Side-chain replacements in a minibinder for a Prevotella bivia START-like protein

The surface this binder covers centres on a threonine-rich helix of the target, a START-like domain-containing protein from Prevotella bivia. A polar loop leads into that helix, and a second helix and the end of the chain lie alongside. The binder is a 74-residue miniprotein. All structures and outcomes here are computed, and none is measured.

Target sequence: MAKTINLAYELKTRSKTTVWTLIGTVIGLNKWIADSVSIEGNELTFIWGDPLRDHETRVATVVEQIPNERIRLRWYDEDCETTIEMAKNEIAENYHLLITEEVDEEETDSIINFWNSKIKRLHLITGI

Starting binder: SNLREEDFDPDTPFGRRLRAKRQAKAAELARRFGLEGDAAREAIQEVGDMLAENPEDDEEDIELLFRILYGGDQ

The two are predicted to dock like this:
């Protein structure tokens, strides 16, 4: 049974330019979400792992891309979407990433662990 | 940094100085990342366009942006 998971991660930056570059561009996504990200038309291809050994490939259609706000992906051959949204904390003036996933209930822990791991990588490479 | 959107106004002395300062920083970074000729010009222009909507970005933000866009894998 599918369910919606909502995750929120604080970033230590007030730069909307930096955050949008990281979530809304192929080059930015390539830095933290996957080992390779490429685009053709409206389709993104994500690759995890070593292409010469064991790897996983996932393809999504970009169904919404609103600069400085959010990107929304529909996964090929799956009836599910992932949304990555940036939101500013008006008091602290820093940004959060808000991630919405549609997953089967038994995949909940795996998906949470995936995003926790990717956010740790994002922090490692950017310091935010 | 206490910059506002009107601080980017190119019709004011402050706005022109800020834009020139950012362009000089972008040029320095383009050289540091080994970009030359048209590639450097395009990078400076692209980063400048991206920064036009966010007057709050300082030089450290610009450096990180360049590293994300034009740096090698980590």
């Amino acid at each position: 049974m599918a369910k919606t998971i909502n995750l929120a991660y604080e970033l230590k930056t007030r730069s909307k330019t930096t955050v949008w570059t990281l979530i809304g561009t192929v080059i930015g996504l390539n830095k933290w979400i996957a080992d390779s990200v490429s685009i053709e038309g409206n389709e993104l291809t994500f690759i995890w792992g070593d292409p010469l050994r064991d790897h996983e490939t996932r393809v999504a259609t970009v169904v919404e891309q609103i600069p400085n706000e959010r990107i929304r992906l529909r996964w090929y051959d799956e009836d599910c979407e992932t949304t990555i949204e940036m939101a500013k904390n008006e008091i602290a003036e820093n940004y959060h990433l808000l991630i919405t996933e549609e997953v089967d209930e038994e995949e909940t822990d795996s998906i949470i662990n995936f995003w926790n791991s990717k956010i740790k990588r994002l922090h490692l490479i950017t310091g935010i | 940094s206490n910059l506002r959107e009107e601080d980017f106004d190119p019709d004011t002395p402050f706005g022109r100085r800020l834009r020139a300062k950012r362009q000089a920083k972008a040029a320095e970074l383009a050289r540091r990342f080994g970009l030359e000729g048209d590639a450097a010009r395009e990078a400076i222009q692209e980063v400048g366009d991206m920064l036009a909507e966010n007057p709050e970005d300082d030089e450290e933000d610009i450096e990180l942006l360049f590293r994300i866009l034009y740096g090698g894998d980590q």

On the target, the loop carries T13, R14 and S15, and the central helix carries K16, T17, T18, T21 and L22. Nearby are I27, K31, T126 and I128. The binder meets them with the end of its second helix, a connecting loop, its third helix and its tail. Each round makes replacements in the current lead, the best binder so far, beginning with the starting sequence.

1. The first replacement is D61Q, in the binder's third helix, where the aspartate rests against target S15. The variant is predicted to bind less avidly than the current lead. Glutamine keeps that contact and adds hydrogen bonds to target T13 and T18, while binder L69 reaches target I27. These gains do not explain the setback, though a long, flexible side chain may be costly to hold in place.

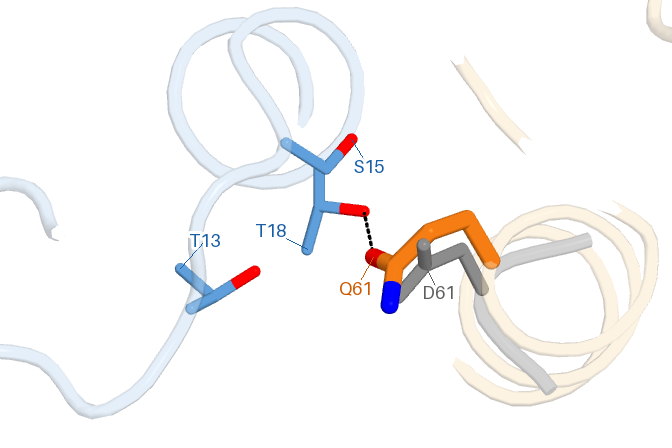
D61Q beside target T13, S15 and T18, with the old side chain gray, the new one orange and target residues blue. Each close-up shows one of several predicted models, with close polar atoms joined by dashes; only those that persist from model to model count as bonds in the text.

2. N54D and D57L alter the binder's connecting loop, where N54 touches target K16 and D57 hydrogen-bonds to target S15 and T17. This pair is predicted to bind more tightly and becomes the current lead. D54 now hydrogen-bonds to target T17 and L57 leans on the same threonine, although binder E56 loses its salt bridge to target K88. Carboxylates suit the start of a helix, so the charge may be better placed at 54, but neither replacement is tried alone.

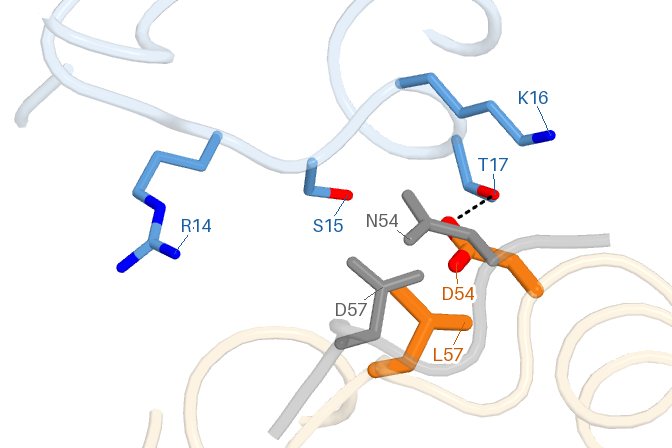
N54D and D57L with target R14, S15, K16 and T17.

3. This round combines E53Q, D61Y and Q74R. Binder E53 grazes target K16, D61 lightly brushes target S15 and T18, and Q74 lies against target R121. The expected effect is a much looser hold, and no reliable binding arrangement emerges. Tyrosine may crowd position 61, or arginine may repel target R121, but their effects cannot be separated.

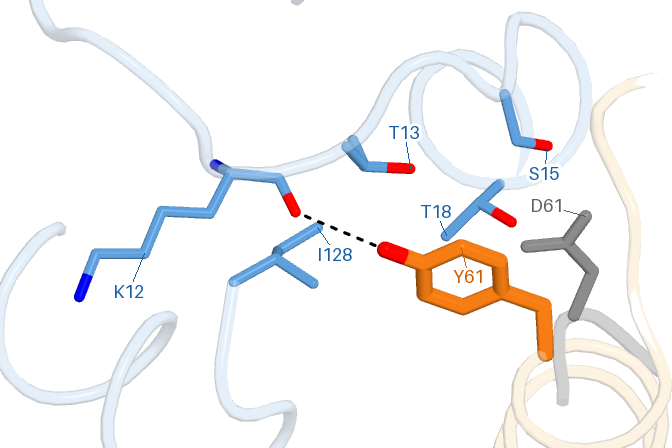
D61Y near target T13, S15, T18 and I128.

4. G72Q adds a side chain in the binder's tail, where the glycine backbone hydrogen-bonds to target K31. If tested, it should come out about level with the current lead, which stays in place. Glutamine makes no lasting contact with the target, suggesting that the lost backbone bond contributes little.

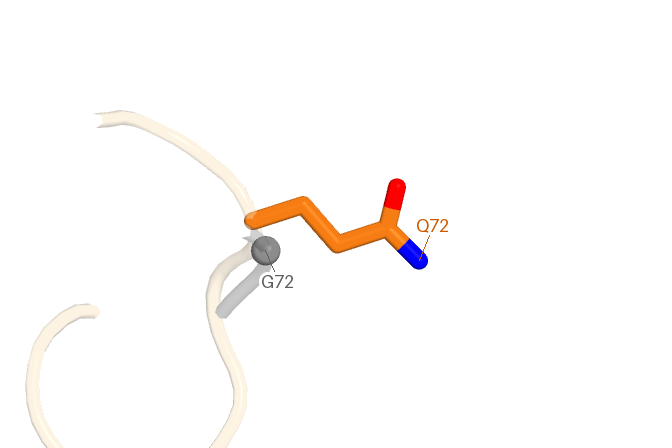
G72Q, with no target residue close enough to draw.

5. D61N swaps an acid for an amide of similar size where the binder only skims target S15 and T18. Predicted affinity increases, and the replacement is carried forward. N61 hydrogen-bonds to target T13 and T18 and sits against S15, while binder D54 gains hydrogen bonds to target S15 and the K16 backbone. An amide can both donate and accept hydrogen bonds, which suits these hydroxyls. Glutamine found the same partners in an earlier background without benefit, so the shorter reach probably matters.

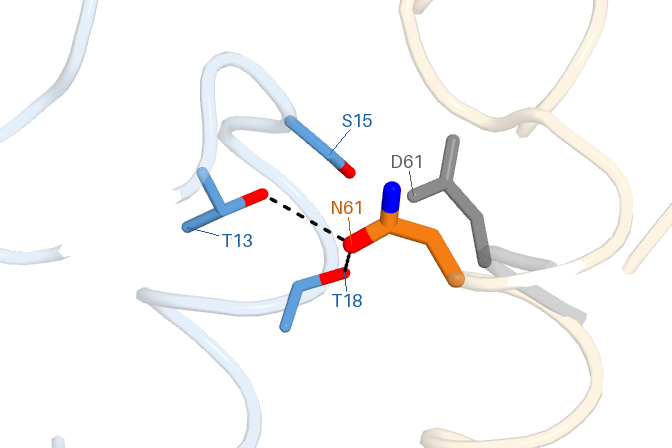
D61N among target T13, S15 and T18.

6. E53D shortens an acid in the binder's second helix, whose backbone hydrogen-bonds to target K16. Computationally, the variant compares very unfavorably with the current lead. It keeps that bond and even gains a salt bridge to the lysine, but binder L57 and L65 lose touch with target T17, and N61 stops packing against target S15. The shorter acid may secure its ion pair by pulling its neighbours out of position.

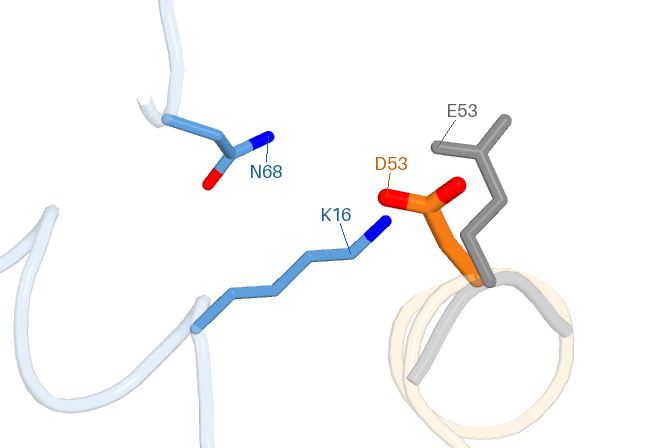
E53D with target K16 and N68.

7. Next come L64R, L69M and D73K. Binder L64 nestles against target T18, T126 and I128, L69 contacts target T21, and D73 just reaches target K31. The variant is expected to bind far less avidly than the current lead, and its placement on the target is uncertain. Forcing arginine into a partly nonpolar patch is a plausible cause, as is putting lysine near target K31.

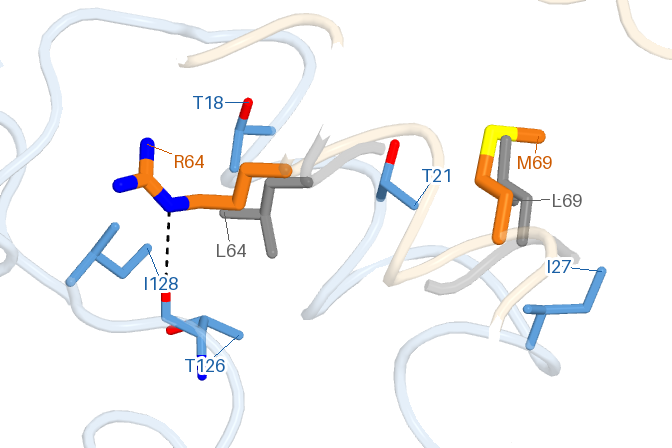
L64R and L69M with target T18, T21, I27, T126 and I128.

8. S1Y, L64Q and Q74R change both ends of the binder and the leucine covering target T18, T126 and I128. S1 has only glancing contact with target R14, as Q74 does with target K31 and R121. This combination is predicted to bind much more loosely, with no dependable model of the complex. A polar residue at 64 may again be responsible, but Q74R also recurs from round 3.

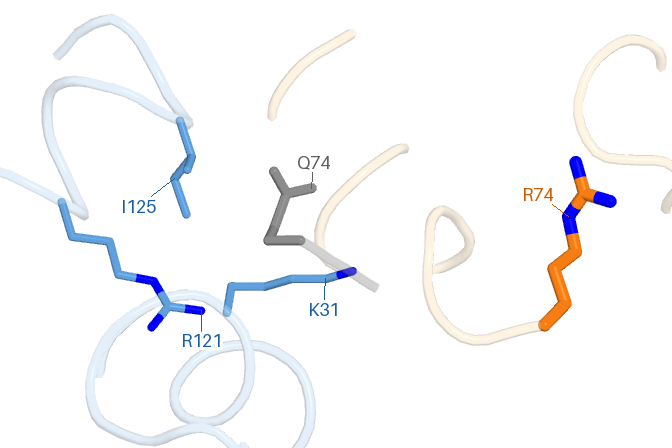
Q74R near target K31, R121 and I125, with the variant overlaid on the earlier design's position.

9. L65H and I68Q put polar groups on the binder's third helix, where L65 covers target T17 and T21 and I68 meets target L22. The modelled hold is much looser. The binder shifts to a different position, and neither new residue keeps a stable target contact. Losing nonpolar packing against target L22 could explain this, although the histidine may also fit poorly.

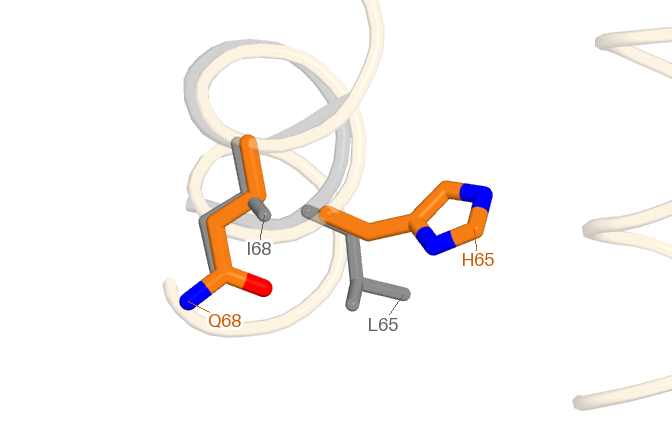
I68Q and L65H in overlaid binders, with no target residue close enough to draw.

10. N61H and L65W introduce rings into the same helix. Binder N61 hydrogen-bonds to target T13 and T18, and L65 lies over target T17 and T21. If tested, the pair should fall far behind the current lead. The calculation cannot place the binder with confidence. Threonines offer a shallow surface, which may leave too little room for either ring.

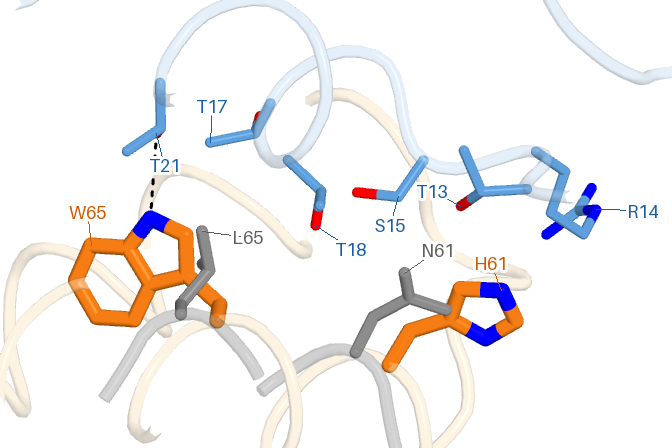
N61H and L65W with target T13, S15, T17, T18 and T21.

11. N61T and Q74D replace the binder asparagine bonded to target T13 and T18 and the terminal glutamine that brushes target K31 and R121. Predicted affinity decreases sharply. T61 makes only faint contact with target S15 and T18, D74 finds no regular partner, and binder E53 and D54 lose bonds to target K16 and S15, respectively. New packing by binder L65 on target T18 and I68 on target T126 does not compensate. Threonine may be too short to sustain the polar network, though it is not tried alone.

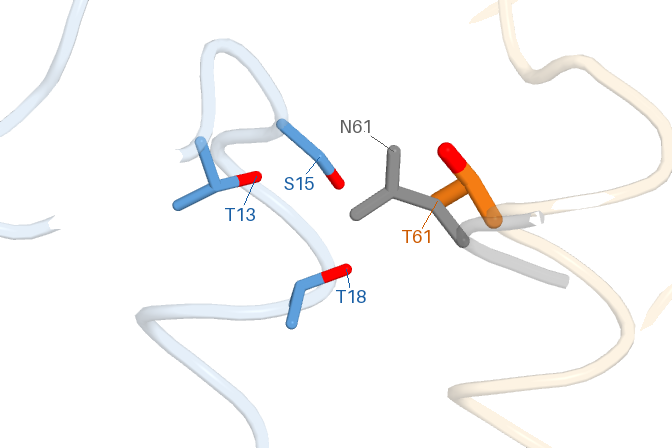
N61T beside target T13, S15 and T18.

12. D38P changes a residue in the binder's second helix that has no consistent target contact. Computationally, the variant binds comparably to the current lead and is not kept. Proline also stays clear of the target. It often disrupts helices, but a position near the start of this one may accommodate it.

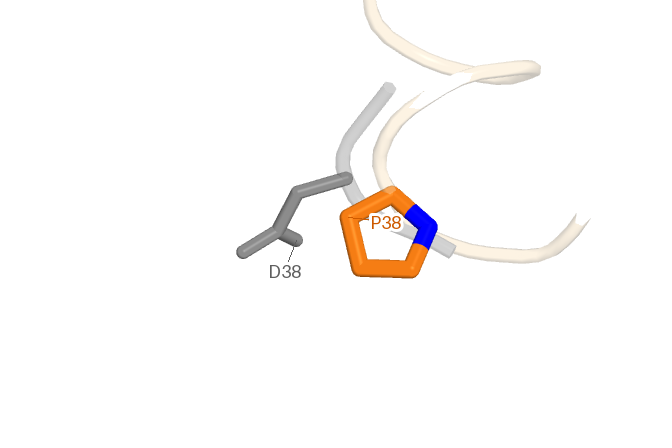
D38P, with no target residue within drawing range.

13. I68A and Q74Y trim the binder side chain resting on target L22 and enlarge the one skimming target K31 and R121. The variant is predicted to bind far less avidly than the current lead, and no convincing complex is obtained. Alanine probably cannot bridge the distance to target L22, although the tyrosine could share the blame.

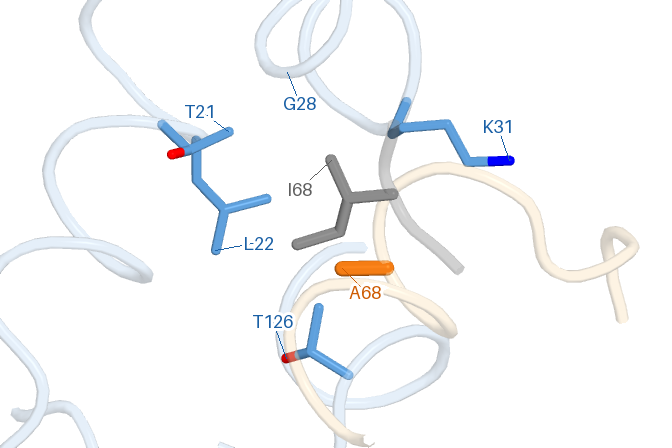
I68A with target T21, L22, G28, K31 and T126.

14. D54T, L57F and L65S are made together. Binder D54 hydrogen-bonds to target S15 and T17 and to the backbone of K16 and T17, L57 touches target T17, and L65 spans target T17 and T21. Binding is predicted to be much looser, and the binder's position is unresolved. Threonine is unlikely to reproduce the carboxylate's bonds at the start of the target helix, but the other changes also disturb the packing around target T17.

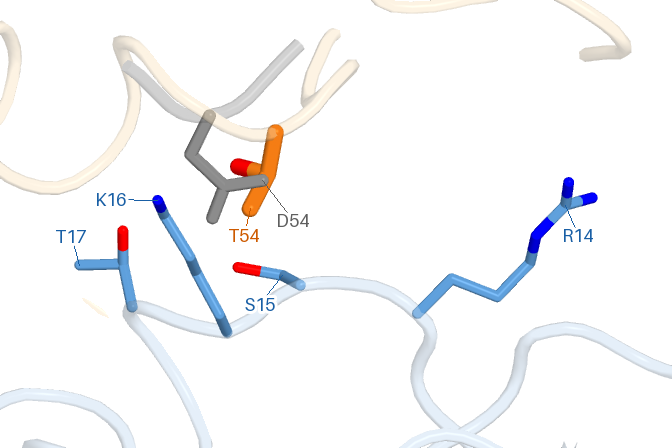
D54T near target R14, S15, K16 and T17, with the variant overlaid on the earlier design's position.

15. E56M removes a charge from the binder's loop, where glutamate lies against target R14 and S15 and close to the like-charged target E93. The expected hold is neither tighter nor looser, so the current lead stands. Methionine keeps contact with target R14, and the backbone of binder L3 gains a hydrogen bond to that arginine. Relief of repulsion may be offset by lost attraction to the arginine.

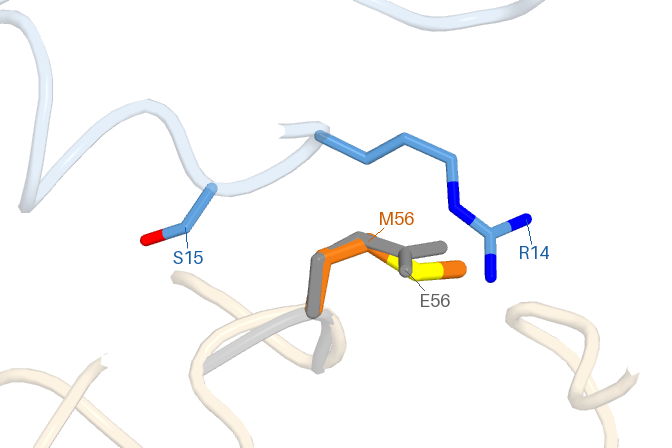
E56M with target R14 and S15.

16. M50K, D54M and L57V all affect residues around target T17. Binder M50 and L57 press against it, while D54 hydrogen-bonds along target S15 to T17. If tested, this variant should come out far behind the current lead. Its binding arrangement cannot be trusted. Methionine cannot replace the aspartate's hydrogen bonds, and lysine near target K16 may add repulsion, but neither explanation is isolated.

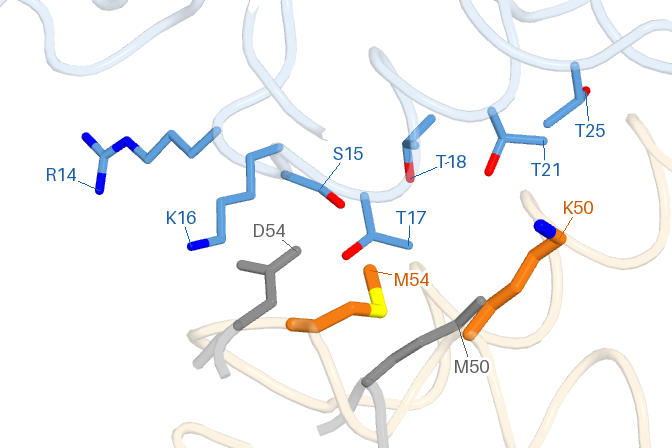
D54M and M50K with target S15, K16, T17, T18 and T21.

17. This round brings E56W, L65N and G72P. Binder E56 touches target R14 and S15, L65 covers target T17 and T21, and the G72 backbone bonds to target K31. Predicted affinity increases, and all three enter the current lead. W56 lies against target R14, N65 hydrogen-bonds to target T18 and T21, and P72 preserves the backbone bond. Binder E53 gains a hydrogen bond to target N68 and binder I68 reaches target T21, while L57 leaves target T17. The amide plausibly suits the threonine hydroxyls, tryptophan can pair with arginine, and proline may stiffen the tail. The credit belongs to the combination.

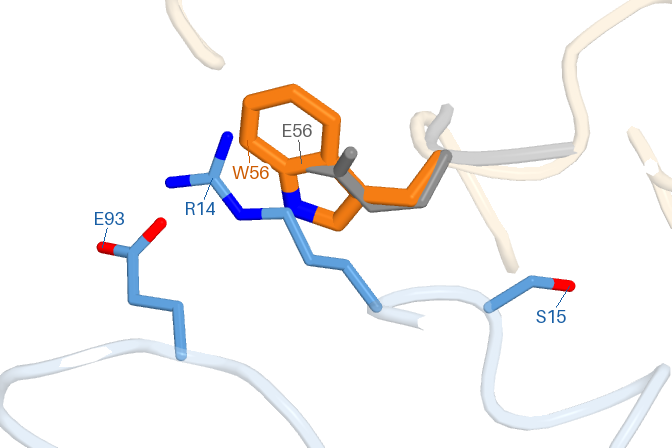
E56W with target R14, S15 and E93.

18. L64Y enlarges the binder residue contacting target T18, T126 and I128, while I68V shortens the one contacting target T21 and L22. Computationally, the pair compares very unfavorably with the current lead. Y64 retains only target T126, V68 retains only target T21, and binder E53 loses its bond to target N68. Both new residues can make nonpolar contacts, so shape and reach appear to matter as well as hydrophobicity.

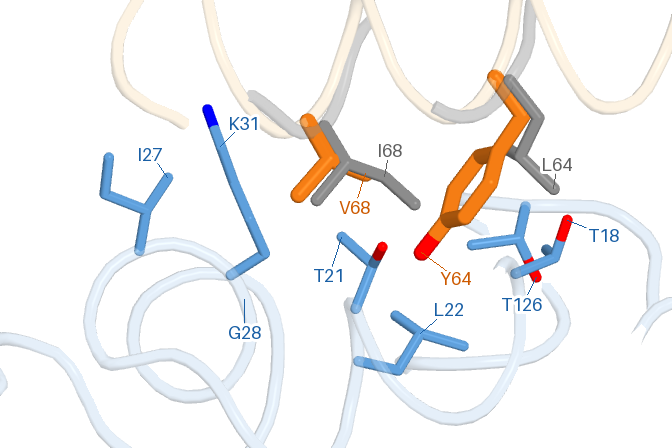
I68V and L64Y with target T18, T21, L22 and T126.

19. L3N, D54Y and I68M are combined. Binder L3 has no persistent target contact, D54 hydrogen-bonds along target S15 to T17, and I68 sits against target T21 and L22. The variant is expected to bind far less avidly than the current lead, and no credible placement is found. Tyrosine probably cannot fit where the aspartate caps the target helix, and flexible methionine may pack less well than isoleucine. Their individual costs are unknown.

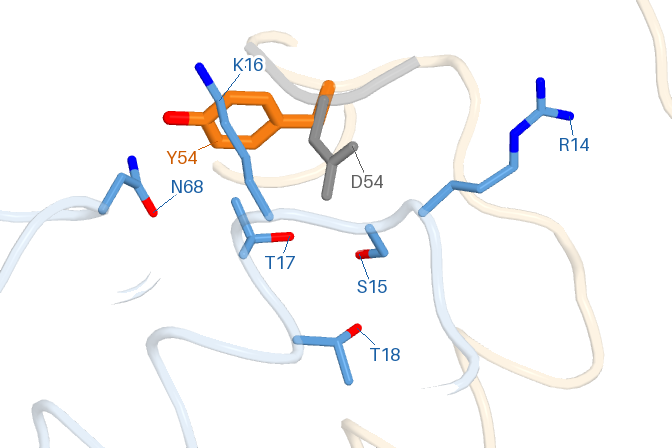
D54Y near target S15, K16, T17 and N68, with the variant overlaid on the earlier design's position.

The best design overall comes from round 17 and carries N54D, E56W, D57L, D61N, L65N and G72P. It is predicted to bind far better than the starting design, with a confidently modelled interface.

Final binder: SNLREEDFDPDTPFGRRLRAKRQAKAAELARRFGLEGDAAREAIQEVGDMLAEDPWLDEENIELNFRILYGPDQ

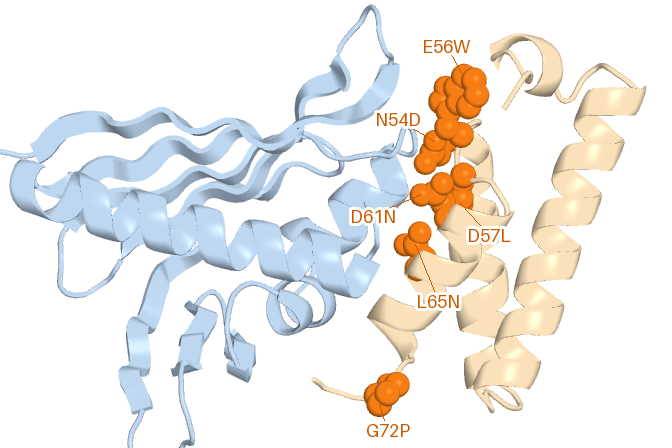
The final complex, with the target pale blue, the binder pale orange and side chains that differ from the start as orange spheres.

Against this target, the predictions favor short polar side chains facing the hydroxyl-rich surface. Binder D54 caps the helix at target S15 to T17, N61 links target T13 and T18, and N65 links target T18 and T21. Asparagine at 61 has the most direct support, because it helps as a lone replacement. Binder position 53 favors glutamate over aspartate, even though the shorter acid forms a salt bridge.

Beside this network, the predictions favor aliphatic packing, with binder L64 against target T18, T126 and I128, and I68 against target T21 and L22. Binder M50 and L69 add contacts with target T17 and with target T21 and I27, respectively. Binder positions 38, 56 and 72 appear more tolerant.

The changes to avoid are loss of the binder's aspartate at 54, rings at 61 or 65, and polar or differently shaped residues at 64 and 68. These warnings rest on combined replacements, so the cost of each one remains an inference.